User: The target is a DUF2508 domain-containing protein from Lactobacillaceae.

Target sequence: MFGFNKRKDFKQIYDEELLKSINLLKRDWNQAQQTQMAVADVDDQIIAQTELAKQKYEFMYRQIRKRNLKNNWIQSNVYDH

Starting minibinder: ENISKLKSALKLIIKFSDDDEDREQVEKFFKTAEKLAKSPSPSVRSIIAKSFEEFVKIFSKVVKVDEEDQ

Here is the predicted structure of the unmutated complex.
């Protein structure tokens, strides 16, 4: 029986949730781009949806990348103590 | 409205990040949303509020891991 599942699973669950979130954000951005391409006249709603979706995806991607680097450094520095 | 609440959440993101690029991305997001809030389109405000809400959800997931130092 793994009594520590809740603590270690929280980190694993958060990583999986972050990956799910970035996939959804990428999909939202792709859909917004496809809508923008399908419309003869691009209006403010379509521009807003596309630009905001892009910025959400880029921010999330950057946070995941920083989190992966932290995890790698923790594993690398364990020999210090 | 909802944007004021979301502005406060974005300031919290900046406070937790010492990274200049994170700060720039959050400021760019906020400036984009403010510019688009001036649109005459009635749908744009709803899109902006939804986008801010999702941004805050993402931030909440990222921040929770920071407490484990041991």
């Amino acid at each position: 029986m793994f009594g520590f599942n809740k603590r270690k699973d929280f980190k694993q669950i958060y990583d999986e949730e972050l990956l799910k979130s970035i996939n959804l954000l990428k999909r939202d951005w792709n859909q917004a781009q496809q809508t923008q391409m399908a419309v003869a006249d691009v209006d403010d709603q379509i521009i807003a949806q596309t630009e905001l979706a892009k910025q959400k995806y880029e921010f999330m991607y950057r946070q995941i990348r920083k989190r992966n680097l932290k995890n790698n450094w923790i594993q690398s520095n364990v020999y210090d103590h | 409205e909802n944007i004021s609440k979301l502005k406060s959440a974005l300031k919290l993101i900046i406070k937790f990040s010492d990274d200049d690029e994170d700060r720039e991305q959050v400021e760019k997001f906020f400036k984009t949303a403010e510019k688009l809030a001036k649109s005459p389109s009635p749908s744009v405000r709803s899109i902006i509020a939804k986008s801010f809400e999702e941004f805050v959800k993402i931030f909440s997931k990222v921040v929770k891991v920071d407490e484990e130092d041991q």

All structures and binding outcomes here are computed rather than measured.

Would mutating the binder with S43V, F55M and I58K hurt its grip?

Advisor: Yes, predicted binding weakens, and no reliable pose emerges. In the parent, F55 rests against target K56 and F59, and I58 against target L25 and M60. A charged lysine probably suits that greasy patch poorly, though no mutation is tested alone.

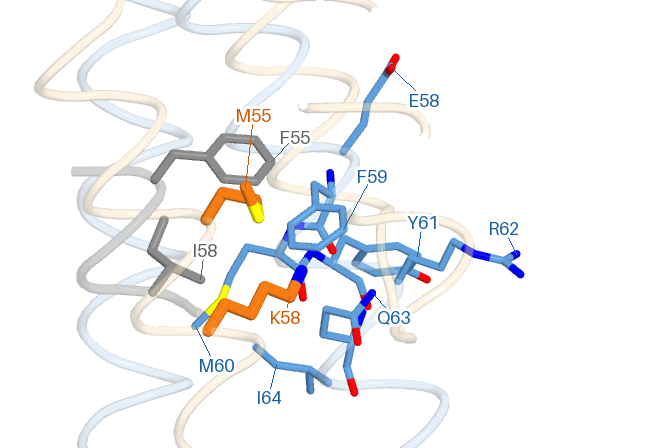
I58K and F55M overlaid on the parent's pose near target F59 and M60, with old side chains gray, new ones orange and target residues blue. Dashes in these pictures mark polar contacts in a single prediction; the text counts only contacts that most of the models share.

User: Do E21D, S39D and V44R disrupt association?

Advisor: Yes, modelled association suffers, leaving the pose uncertain. The parent's E21 forms a salt bridge with target R62, which a shorter aspartate may struggle to reach. S39D could also put like charges together near target D44.

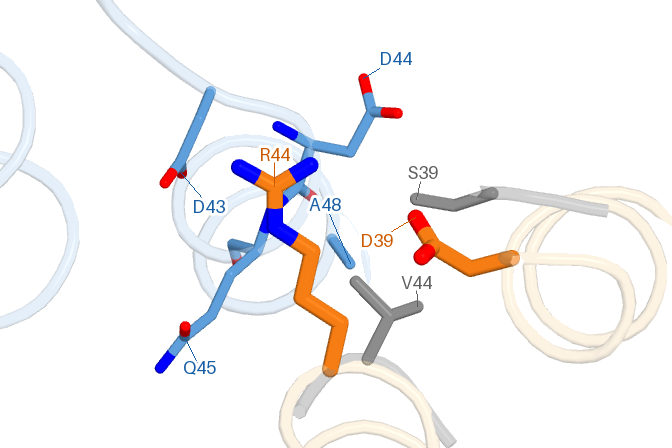
V44R and S39D overlaid on the parent's pose near target D44 and Q45.

User: How do T32N, S51V and F55L look for binding?

Advisor: Poor; predicted binding deteriorates. The variant cannot be placed reliably, but the parent's T32 touches target E51 and L52 and hydrogen-bonds to Q55. Asparagine lacks threonine's methyl group, and F55L removes a ring beside target F59, so packing may suffer.

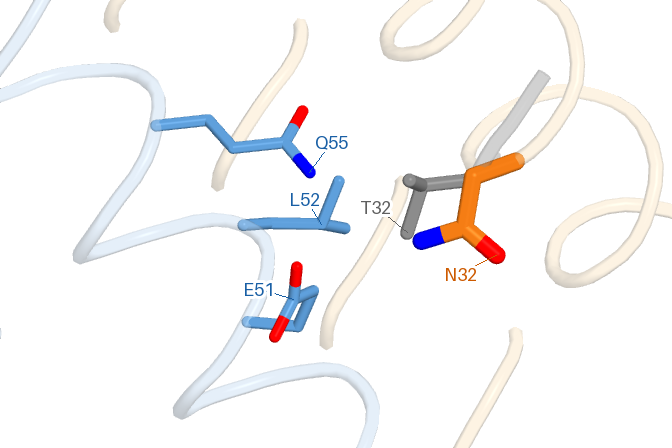
T32N overlaid on the parent's pose near target E51, L52 and Q55.

User: Do F29Y and V65T strengthen the binder's hold?

Advisor: No, computed binding stays roughly level, so neither is kept. Binder Y29 still lies against target L52 and K56, and T65, shaped like valine, still meets target Y14 and R67.

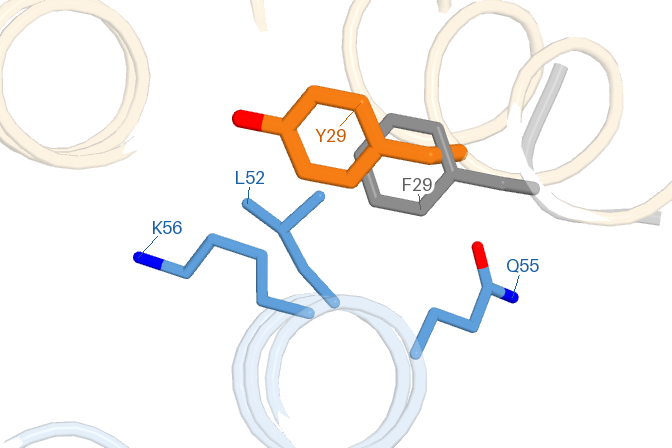
F29Y beside target L52, Q55 and K56.

User: What would you expect from D22E, L36Q and V62W?

Advisor: Weaker predicted binding, with no dependable pose. The parent's D22 pairs with target R62 and K66, an arrangement that a longer acid might upset. L36Q also puts a polar group by target A48, while V62W may crowd target Q63.

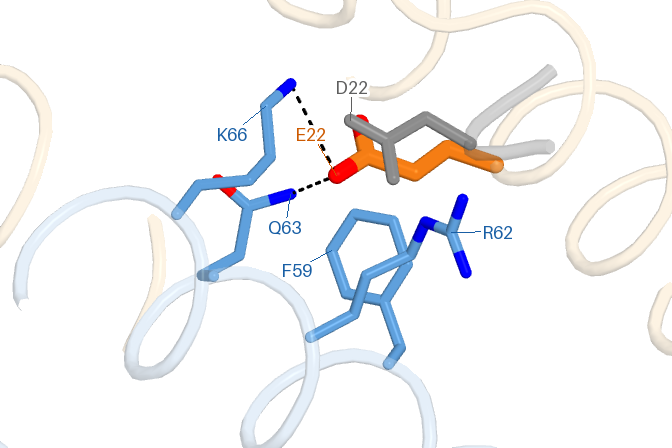
D22E beside target R62, Q63 and K66.

User: Choose one label for F29R, A33L and S43N: beneficial, detrimental or neutral.

Advisor: Detrimental, by prediction. The parent's F29 lies across target L52, Q55 and K56, and flexible, charged arginine is probably a poor substitute for its ring. The variant's own contacts are too uncertain to confirm this.

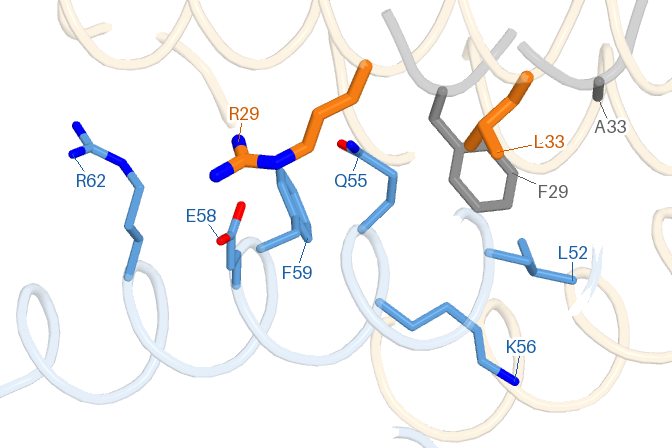
F29R and A33L near target L52, Q55 and K56.

User: Would K28R, I58L and V65A hurt the grip?

Advisor: No, binding is expected to hold steady, and the parent stays. Binder L58 keeps target L25 and M60 and adds K56, while the small A65 only grazes target Y14 and R67. A new salt bridge from binder D66 to target R67 may offset that loss.

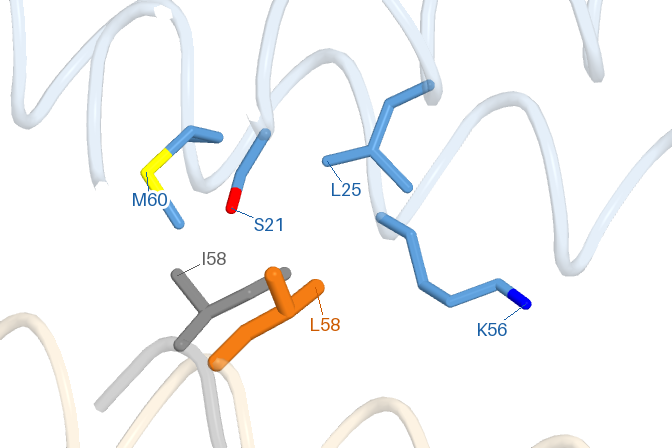
I58L beside target L25, K56 and M60.

User: Do I48M and K61R disrupt association?

Advisor: No, modelled association is about the same, and neither carries forward. K61R trades a hydrogen bond to target S21 for a salt bridge with E17, possibly an even exchange. Binder residue 48 hardly reaches target L52 either way.

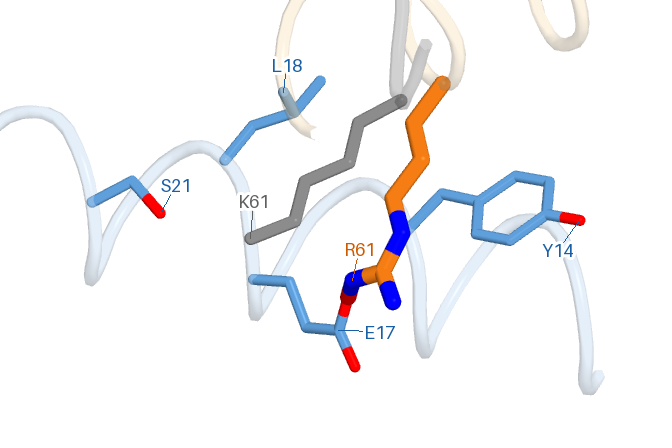
K61R beside target E17 and S21.

User: How do L36F, V44T and E68A look?

Advisor: Very promising: predicted binding improves greatly, making this the new parent. Where binder L36 met only target A48, the broader F36 covers target D44, I47 and A48. Binder A68 settles against target K11 and Y14, whereas glutamate had no lasting contact, and binder T44 merely brushes target Q45.

Elsewhere, binder S51 gains a hydrogen bond to target K56 and binder D66 a salt bridge to target R67, although F55 and V65 in the binder lose some packing. Better coverage at both ends of the interface plausibly explains the gain, but the mutations share the credit.

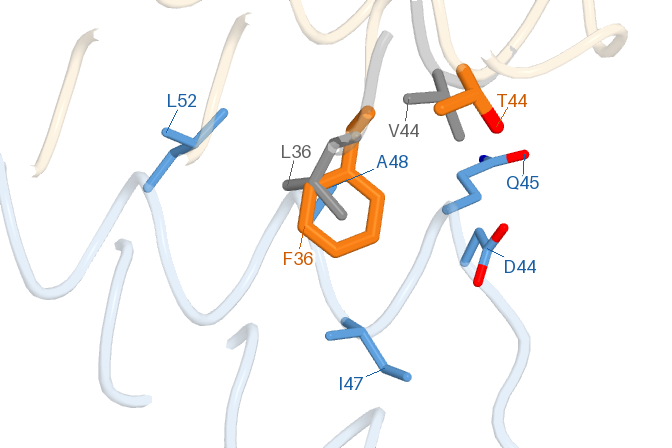
L36F and V44T near target D44, Q45, I47 and A48.

User: Do A33I, F36M and D69L strengthen the hold?

Advisor: No, computed binding gets much weaker. Binder M36 touches target A48 and L52 but gives up D44 and I47. D69L replaces a salt bridge to target K11 with simple packing, and binder I33 adds little. Either loss could matter.

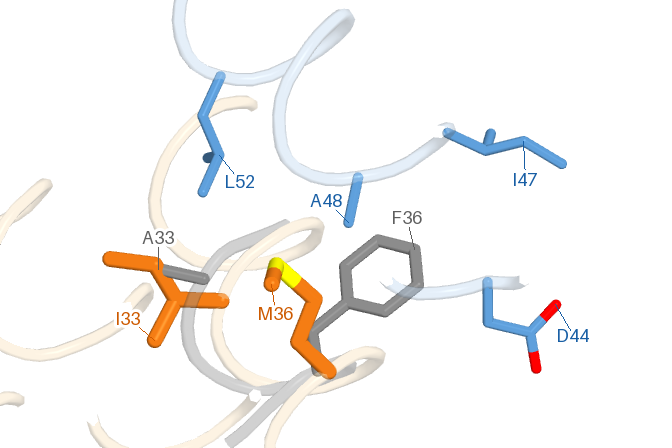
F36M and A33I near target D44, I47, A48 and L52.

User: What would you expect S51N and I58L to do?

Advisor: Strengthen binding, according to the prediction, so both join the parent. Binder N51 keeps serine's contacts with target L52 and K56, and its longer amide adds a hydrogen bond to target Q49. Binder L58 retains target L25, K56 and M60 but leaves target F59, which the binder's own F59 now touches. Since I58L appeared earlier in a neutral variant, S51N is the likelier contributor, though it is not isolated.

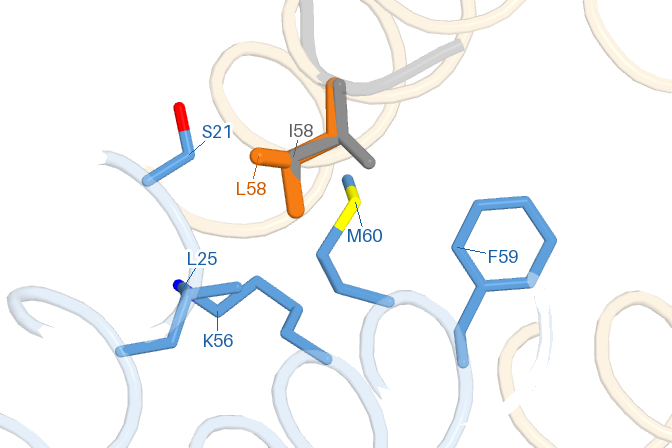
I58L among target L25, K56, F59 and M60.

User: Are K15A, I47V and Q70N beneficial, detrimental or neutral?

Advisor: Neutral in the model, so the parent stands. The smaller binder V47 still reaches target Q45 and Q49, plus A48. Binder positions 15 and 70 make no consistent contact before or after.

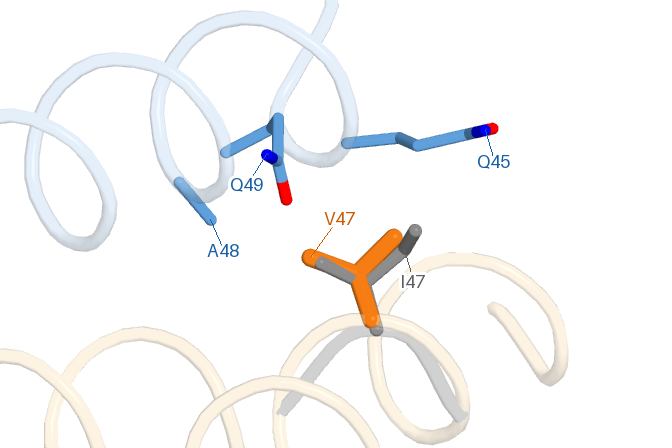
I47V beside target Q45, A48 and Q49.

User: Would T32S, K64W and Q70W hurt the grip?

Advisor: Yes, predicted binding falls sharply. Binder S32 keeps the hydrogen bond to target Q55 but loses packing against E51 and L52, suggesting that threonine's methyl group matters. Nearby, binder F29 slips off target K56. Binder W64 adds a hydrogen bond to target Y14, apparently too little to compensate, and W70 finds no steady partner.

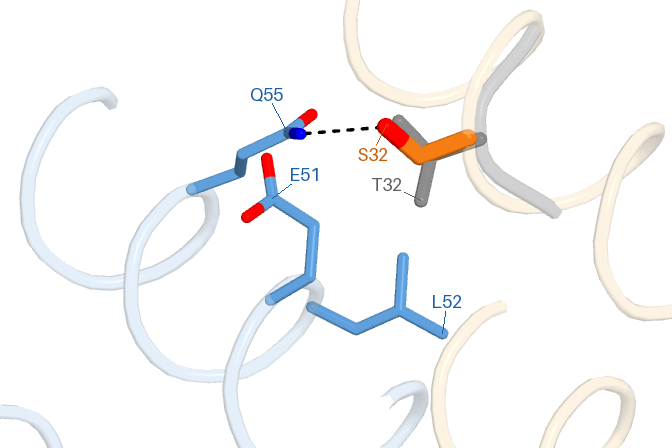
T32S beside target E51, L52 and Q55.

User: Do E21Y, F36L and D69M disrupt association?

Advisor: Yes, computed association weakens. Replacing the two acids removes salt bridges to target R62 and K11, and binder L36 meets target Q45 and A48 but misses D44 and I47. A new bridge from binder K28 to target E51 seems insufficient.

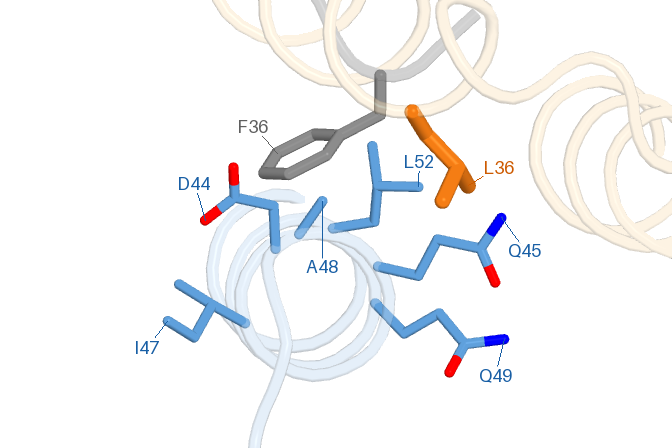
F36L near target D44, Q45, I47 and A48.

User: How do D19K, F29V and F36L look?

Advisor: Very poor; predicted binding deteriorates greatly, with no trustworthy pose. The parent's D19 pairs with target R62 and K66, which would probably repel lysine. Two well-packed binder rings also disappear, so the cause cannot be singled out.

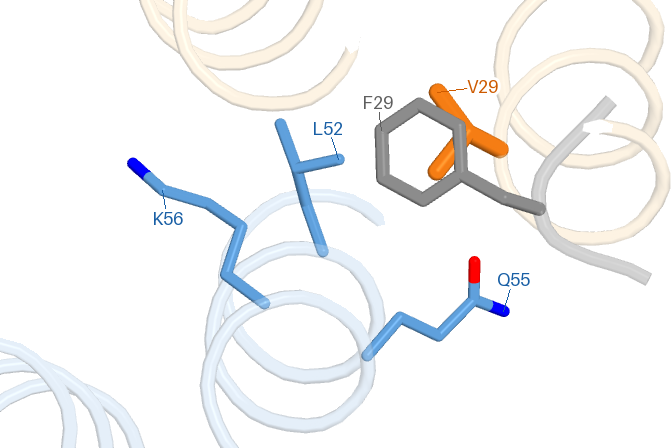
F29V beside target L52, Q55 and K56.

User: Do D22H, K61Y and K64I strengthen the hold?

Advisor: No, modelled binding is far weaker. Binder H22 still hydrogen-bonds to target Q63 but loses the salt bridges to R62 and K66, and binder D19 also releases target R62. K61Y gives up the hydrogen bond to target S21 for contact with E17, while binder I64 stays against target Y14. The broken charge network is a likely cause.

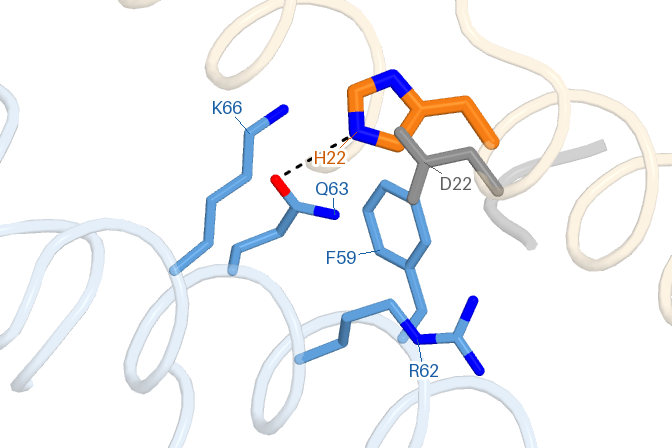
D22H beside target R62, Q63 and K66.

User: Which design is best overall, and what does this target want?

Advisor: The design carrying L36F, V44T, S51N, I58L and E68A, which is predicted to bind far better than the start.

Final sequence: ENISKLKSALKLIIKFSDDDEDREQVEKFFKTAEKFAKSPSPSTRSIIAKNFEEFVKLFSKVVKVDEADQ

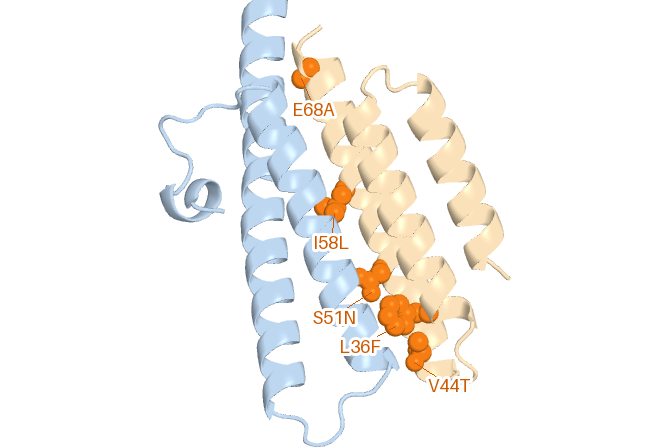
The final complex, with the target pale blue, the binder pale orange and mutated side chains as orange spheres.

The predictions favor two binder helices with a hydrophobic middle and acidic flanks. One helix supplies an aromatic ring at 29 against target L52 and K56, threonine at 32 for both packing and hydrogen bonding, and phenylalanine at 36 over target D44, I47 and A48. The other supplies asparagine at 51 for target Q49 and K56, phenylalanine at 55 for target F59, leucine or isoleucine at 58 for target L25 and M60, and a small alanine at 68 by target K11. Binder acids at 19, 21 and 22 meet the target's R62 and K66 patch, while those at 66 and 69 pair with target R67 and K11.

Mutations always come in groups here, so each preference is an inference. The predictions argue against removing or reversing those acids, placing positive charge at binder 29 or 58, trimming T32, or giving up the rings at 29, 36 and 55.